# A nanobody against a Clostridium HDIG-domain protein

A tyrosine on one of the target's helices sits at the centre of this binding site, offering a ring to lean on and a hydroxyl for hydrogen bonds. The target is a putative HDIG domain-containing protein from Clostridium, and the binder is a 122-residue nanobody. Every structure and binding outcome here comes from prediction, and none from measurement.

Target sequence: MNNSVFILECKMEGIVNMIYRIKQFLWHIISPFKPIDYIFLRNYLDKEEMDLFCDLRSAEKQHCIRVAKASLQYINNGEFSEAHSSLDKTWFMKVCLLHDIGKRFGSLSIIDKSLLVIISKLFKNSMNKYMNINKVDVYYNHPLKGYECLKELNKYDERLLYIIKNHHNYKIKGDEMLDILIHFDNLN

Starting nanobody: QVQLVESGGGSAQPGGSLRLSCAVSGSIFNIVEVGWFRQAPGKQRELVARILARRDRTNYADSVKGRFTISRDNGWNTVYLQSNSLKPEDSAVYYCNVQGTGDRPWDVKKYWGQGTQVTVSS

Predicted starting complex, target first:
């Protein structure tokens, strides 16, 4: 009896996890067509930053907003954490909202991302031959391009610029704010 | 429905040890952080230890560094707090805390257990 209930619960967990992944996929497809939360953006971005952000494609705008909102909920939920109590929330929301600003120069569409995943799985050695070099370059180098764009504005501390430059450098250890950004970037 | 159930509390003598456990059940799709907090009578709840899921980064309150160790199993089904060299000042209700996503990856929720009492004789 207990073993039968446990086996059924394990099967239910697998089904629930599959439904979750299907919902997640559907949310990403629908995301570019949802209204942009400009009220949320105006809470954290000044006019110059808003102009930069608005050059992003709708899908990238929604992605950055999801990352920022998830990070804010996490930070607000952890009111007793030493790291959270000393954190400048406005500063970190700018990190989240601007982390992909380098994608202004030719970001991948949802279709391009789907094709890239399919091509990389099926034709690993052929991917470089058939891909748009500019789009591939931005996909892999947008942290550096975002860093360079924001650095030229001469209004950000080196810590913010470092996090944005390195948000795809998964080898860095011991950096809590970078780990938080990477975590929610990967989920969203 | 997510449930956190603490166990392993009780009485100890100064210098003794206790191992606290927190069983995590329910639908948490992506764990962000797990932690142990404590609250002594008349005091605010304070962080004791936590693990950030990315890279298993741990942090400890200064008062417990070197004496307490937070850990977890591979599936995040159980979180542990090994409490060594206990002092009377460690007496408190210890709470397990988990932050994780619900149905949506941008929806981060916080969950608390009901607490387990740790009492270290003076």
């Amino acid at each position: 009896m207990n073993n039968s209930v446990f086996i059924l619960e394990c099967k239910m967990e697998g089904i629930v996890n599959m439904i979750y992944r299907i919902k997640q996929f559907l949310w990403h497809i629908i995301s570019p067509f949802k209204p942009i939360d400009y009220i949320f953006l105006r809470n954290y971005l000044d006019k110059e930053e808003m102009d930069l952000f608005c050059d992003l494609r709708s899908a990238e705008k929604q992605h950055c907003i999801r990352v920022a909102k998830a990070s804010l909920q996490y930070i607000n939920n952890g009111e007793f954490s030493e790291a959270h109590s000393s954190l400048d929330k406005t500063w970190f929301m700018k990190v989240c909202l601007l982390h992909d600003i380098g994608k202004r120069f030719g970001s991948l569409s949802i279709i391009d991302k789907s094709l890239l995943v399919i091509i990389s799985k099926l034709f690993k050695n052929s991917m470089n031959k058939y891909m748009n070099i500019n789009k591939v370059d931005v996909y892999y180098n947008h942290p550096l391009k975002g860093y360079e764009c924001l650095k030229e504005l001469n209004k950000y501390d080196e810590r913010l610029l470092y996090i944005i430059k390195n948000h795809h450098n998964y080898k860095i250890k011991g950096d809590e704010m970078l780990d938080i950004l990477i975590h929610f970037d990967n989920l969203n | 429905q997510v449930q956190l159930v603490e166990s392993g509390g009780g009485s100890a003598q100064p210098g003794g040890s206790l191992r606290l456990s927190c069983a995590v059940s329910g639908s948490i799709f992506n764990i962000v952080e797990v932690g142990w907090f404590r609250q002594a009578p008349g005091k605010q709840r304070e962080l004791v230890a936590r693990i950030l899921a990315r890279r298993d980064r741990t942090n400890y309150a200064d008062s417990v560094k070197g004496r307490f160790t937070i850990s977890r199993d591979n599936g995040w089904n159980t979180v542990y707090l090994q409490s060594n060299s206990l002092k009377p000042e460690d007496s408190a209700v210890y709470y397990c805390n988990v932050q994780g996503t619900g149905d949506r990856p941008w929806d981060v929720k916080k969950y608390w257990g009901q607490g387990t009492q740790v009492t270290v004789s003076s």

Numbering runs sequentially along each chain, without an antibody scheme. That central tyrosine is the target's Tyr74. Replacements are always in the binder, and each variant is built on the best design so far.

## Around the target's Tyr74

In comparison to the starting design, the binder carrying p.Glu33Asn and p.Arg50Ala shows a large loss of predicted affinity. Glu33 in CDR1 had hydrogen-bonded to the target's Tyr74, and Arg50 in CDR2 had formed a salt bridge with the target's Glu176. With both charges gone, no reliable binding position emerges. Either loss could be responsible.

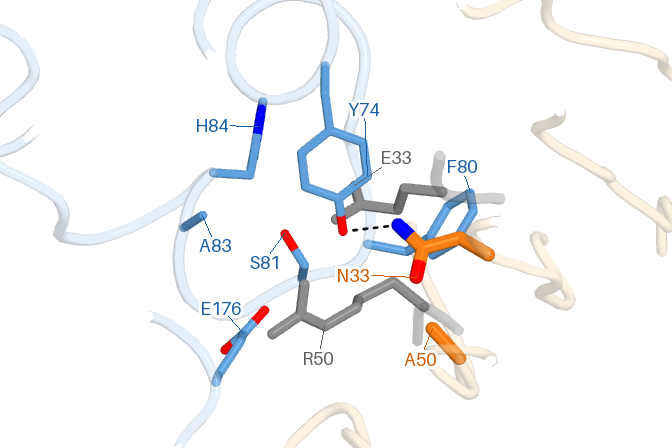
Binder replacements p.Glu33Asn and p.Arg50Ala near the target's Tyr74 and Glu176, with old side chains gray, new ones orange and target residues blue. Dashes in these pictures mark polar contacts in a single prediction; the text follows the consensus of the predictions, so the two can differ.

The variant with p.Val32Leu and p.Thr101Leu is predicted to be far less able to bind. Val32 in CDR1 had nestled against the target's Tyr74, His183 and Phe184, while Thr101 in CDR3 only grazed the target's Tyr20. Leucine may fit one site poorly, but the docking is too uncertain to show which.

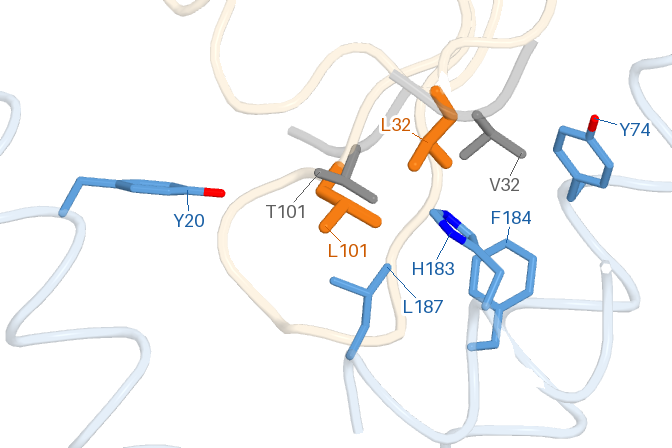
p.Val32Leu and p.Thr101Leu with the target's Tyr20, Tyr74, His183 and Phe184.

## The acidic edge and the aromatic patch

In this model, p.Arg57Tyr appears to leave the binder better at binding the target. This CDR2 position gives up a hydrogen bond to the backbone of the target's Gly174, but still lies against Gly174 and Glu176. A flat ring may cover that surface better than a flexible arginine. Elsewhere, the binder's Phe37 meets the target's Glu79, and its Asp103 pairs with the target's Lys23. Tyr57 is carried forward.

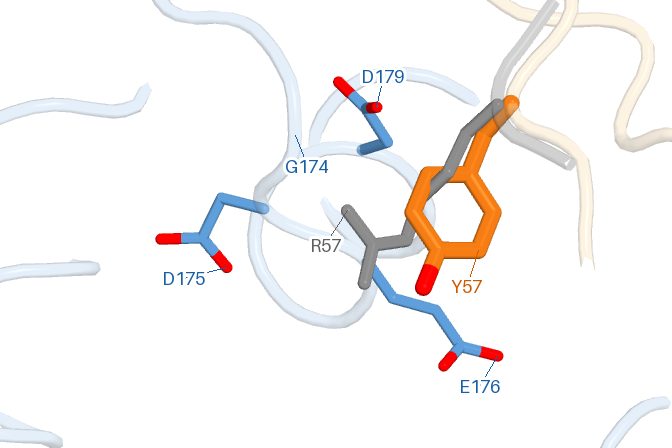
p.Arg57Tyr beside the target's Gly174, Glu176 and Asp179.

Against the best design so far, the binder carrying p.Val32Ile and p.Thr101Ser shows a gain in predicted affinity. Ile32 keeps valine's target partners, Tyr74, His183 and Phe184, and Ser101 remains peripheral. Unlike leucine, isoleucine retains valine's branch near the backbone, so it may add greasy bulk in a suitable shape. The binder's Leu52 also reaches the target's Ile180. Neither replacement can claim sole credit, and both are kept.

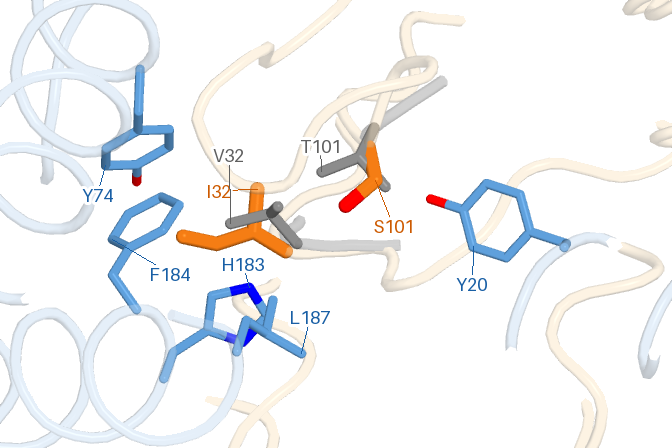
p.Val32Ile and p.Thr101Ser with the target's Tyr20, Tyr74, His183 and Phe184.

## CDR1 by the target's Tyr20, and CDR2 by its Lys173

The p.Asn30Trp variant is expected to be much less able to bind. Asn30 in CDR1 had rested against the target's Leu187, and tryptophan adds contact with its Cys10 and Tyr20. However, the binder's Phe29 leaves the target's Asn17, and the binder's Gly102 loses a backbone hydrogen bond to Tyr20. The large ring probably disturbs its neighbours.

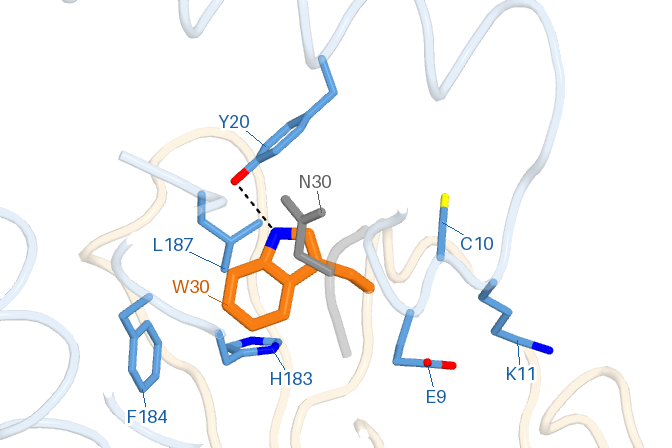
p.Asn30Trp among the target's Cys10, Tyr20 and Leu187.

In this model, p.Phe29Leu with p.Tyr57Trp appears to leave the binder worse at binding. Leu29 in CDR1 retains the target's Tyr20 but loses its Asn17. In the best design so far, Tyr57 hydrogen-bonds to the target's Asp179 and the backbone of Gly174 and Asp175. Tryptophan still covers Gly174 and Glu176 but lacks those bonds. The two effects cannot be separated.

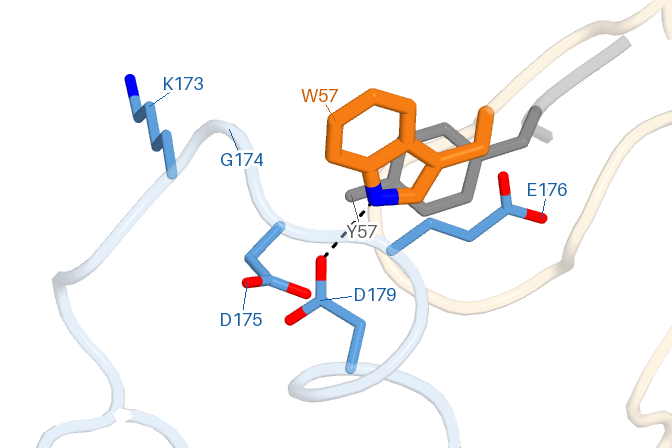
p.Tyr57Trp beside the target's Gly174, Asp175, Glu176 and Asp179.

Compared with the best design so far, the binder carrying p.Arg55Lys and p.Ser101Lys shows a large loss of predicted affinity. Arg55 in CDR2 had bonded to the backbone of the target's Tyr170 and formed a salt bridge with its Asp179. Lysine loses both, yet keeps a positive charge near the target's Lys173, plausibly a poor trade. Lys101 gains a hydrogen bond to the target's Asn188, but its own effect is unknown.

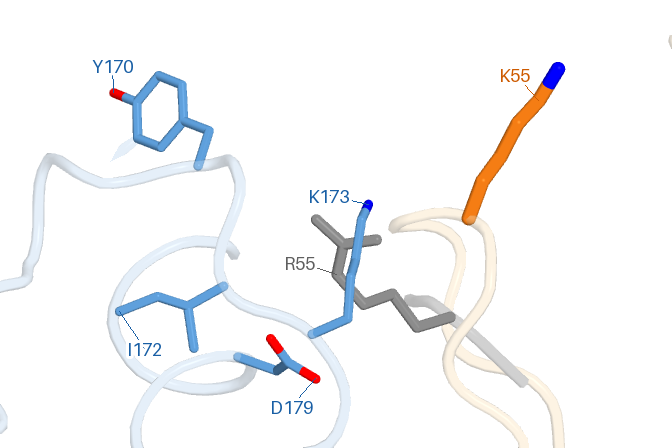
p.Arg55Lys near the target's Tyr170, Lys173 and Asp179.

The p.Arg55Gly variant is predicted to be better able to bind. Glycine also surrenders arginine's bonds, but it removes a positive charge from beside the target's Lys173. The binder's Arg54 now hydrogen-bonds to the target backbone at Tyr170 and Ile172, while Tyr57 loses its bonds to the target backbone. Less crowding of positive side chains may explain the gain. Gly55 is carried forward.

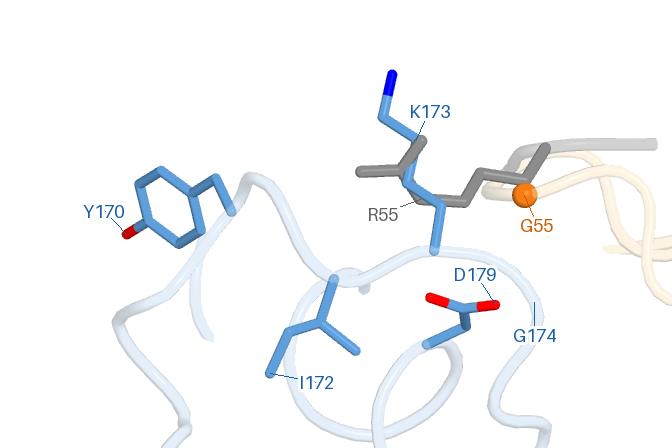
p.Arg55Gly with the target's Tyr170, Ile172, Lys173 and Asp179.

## CDR3 along the target's helices

In this model, p.Val108Gly appears to leave the binder no better or worse at binding. Val108 had touched the target's Ala70, Gln73, Tyr74 and Phe184. Glycine preserves only the backbone hydrogen bond to Gln73, suggesting that the side chain contributes less than its contacts imply. Valine stays.

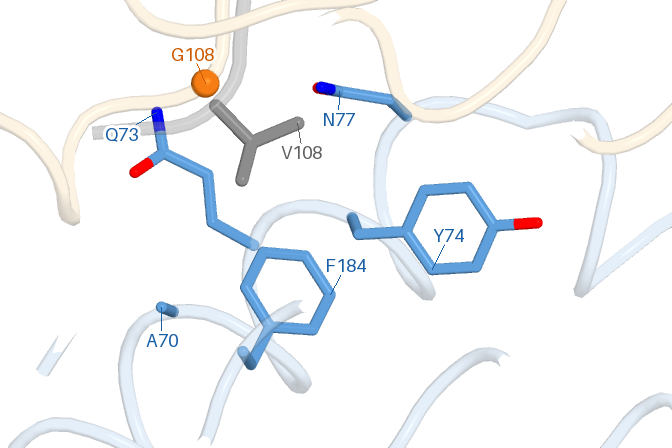
p.Val108Gly facing the target's Ala70, Gln73, Tyr74 and Phe184.

Relative to the best design so far, the binder carrying p.Asp56Glu and p.Arg104Pro shows a large loss of predicted affinity. Position 56 in CDR2 has no lasting target contact with either side chain. Arg104 had lain against the target's Trp27, a contact proline does not keep. The binder shifts, and its Asn30 loses a hydrogen bond to the target's Tyr20.

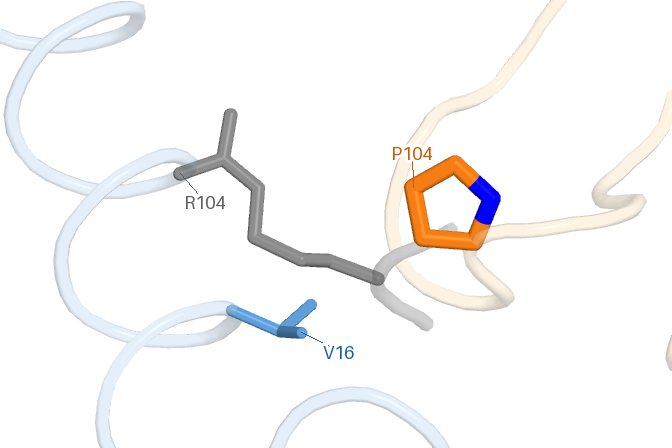
p.Arg104Pro with the target's Val16, the old binder laid onto the new pose.

The variant with p.Phe29Ser and p.Arg104Pro is expected to be about as able to bind as the best design so far. Ser29 only brushes the target's Tyr20, where phenylalanine had covered both Asn17 and Tyr20. Here Pro104 does hold contact with the target's Trp27, although the contacts do not explain why. Neither replacement is kept.

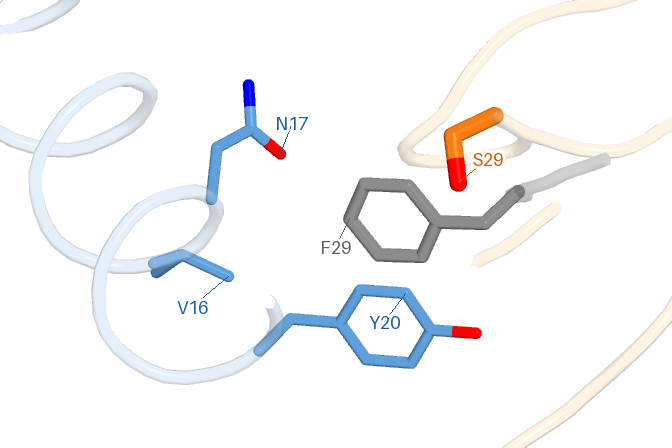
p.Phe29Ser near the target's Val16, Asn17 and Tyr20.

In this model, p.Arg104Pro alone appears to leave the binder far worse at binding. Contact with the target's Trp27 disappears and the binder docks differently. Proline is short and restricts the backbone, so it may make that contact harder to maintain, though not impossible.

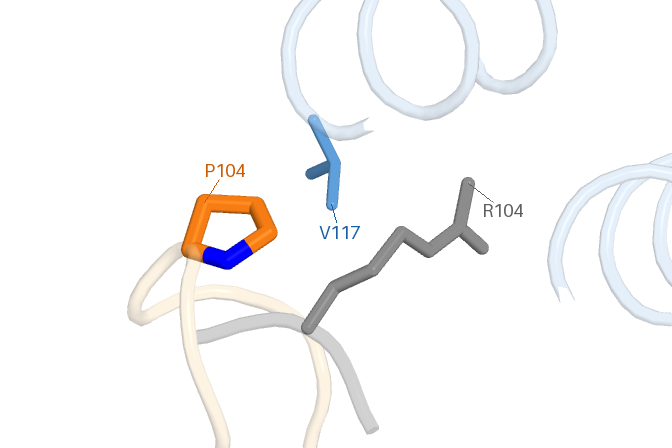
p.Arg104Pro with the target's Val117, the old binder laid onto the new pose.

## The centre of the site and its flanks

In comparison to the best design so far, the binder carrying p.Glu33Arg shows a large loss of predicted affinity. Glu33 sits near the target's Glu79, so reversing its charge might look attractive. Yet no dependable docking emerges with arginine. Glutamate's fit and hydrogen bond to the target's Tyr74 probably outweigh the nearby repulsion.

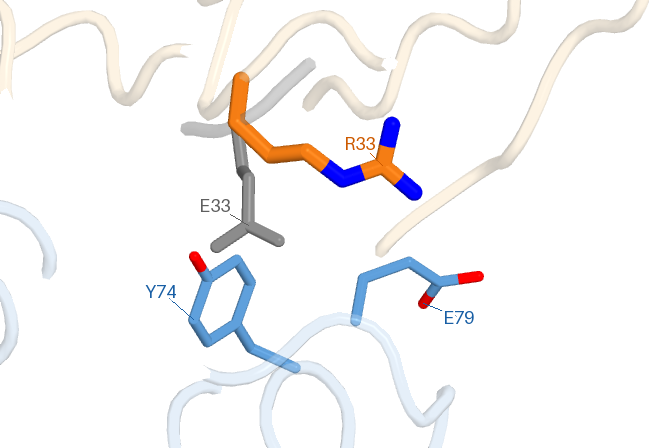
p.Glu33Arg beside the target's Tyr74 and Glu79.

The variant with p.Ala53Ser and p.Arg104Pro is predicted to be far less able to bind. Neither alanine nor serine at this CDR2 position holds a target contact. Pro104 again misses the target's Trp27 and the binder sits differently, much as with proline alone.

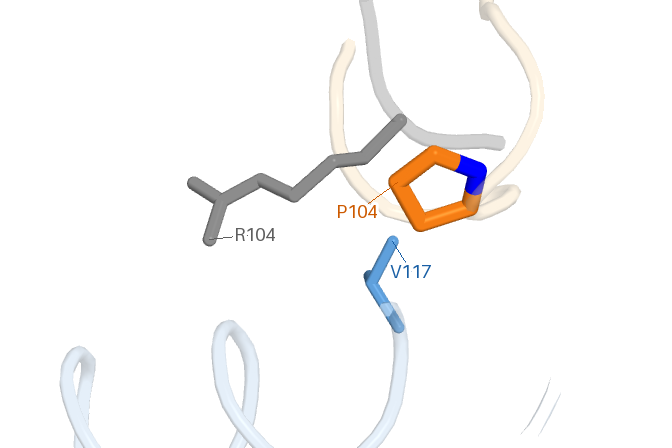
p.Arg104Pro and the target's Val117, with the old binder superimposed on the new pose.

In this model, p.Tyr57Phe with p.Gly102Thr appears to leave the binder no better or worse at binding. By this stage Tyr57 simply leans on the target's Glu176, and phenylalanine covers both Glu176 and Gly174, so the hydroxyl seems dispensable. Position 102 in CDR3 only skims the target's Tyr20 either way. Neither replacement is kept.

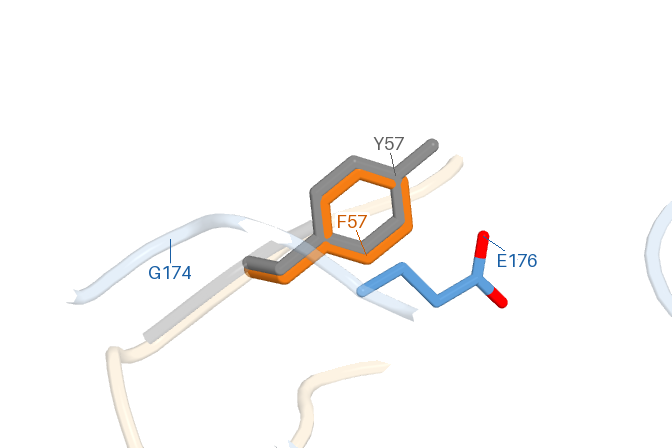
p.Tyr57Phe against the target's Gly174 and Glu176.

## The whole interface

The best design overall carries p.Val32Ile, p.Arg55Gly, p.Arg57Tyr and p.Thr101Ser. It is predicted to bind far better than the start, with moderate confidence in the modelled interface.

Final nanobody: QVQLVESGGGSAQPGGSLRLSCAVSGSIFNIIEVGWFRQAPGKQRELVARILARGDYTNYADSVKGRFTISRDNGWNTVYLQSNSLKPEDSAVYYCNVQGSGDRPWDVKKYWGQGTQVTVSS

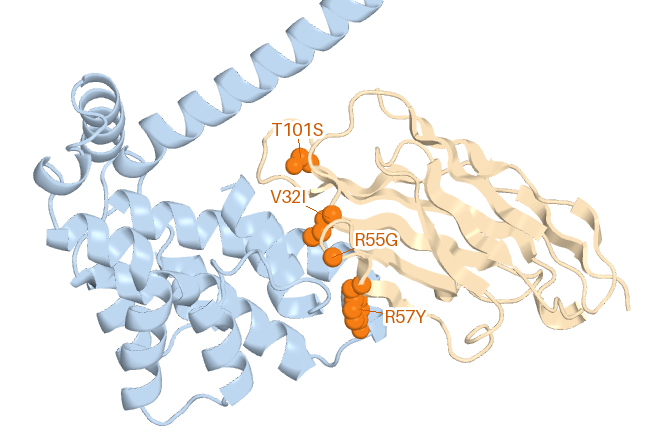
The final complex, with the target pale blue, the binder pale orange and the side chains that differ from the start as orange spheres.

At the centre, the predictions favor a branched hydrophobic Ile32 against the target's Tyr74, His183 and Phe184, with Glu33 hydrogen-bonding to Tyr74. Along the target's acidic edge, they favor keeping Arg50 paired with Glu176 and Arg54 with Asp179, though neither arginine is tested alone. Glycine suits binder position 55, and a tyrosine or phenylalanine ring suits position 57. In CDR3, the favored arrangement keeps Arg104 against the target's Trp27, which the binder's Pro105 and Trp106 also touch.

Binder positions 29 and 108 appear more forgiving. The predictions argue against tryptophan at 30, arginine at 33, a positive side chain at 55 and, in most settings, proline at 104.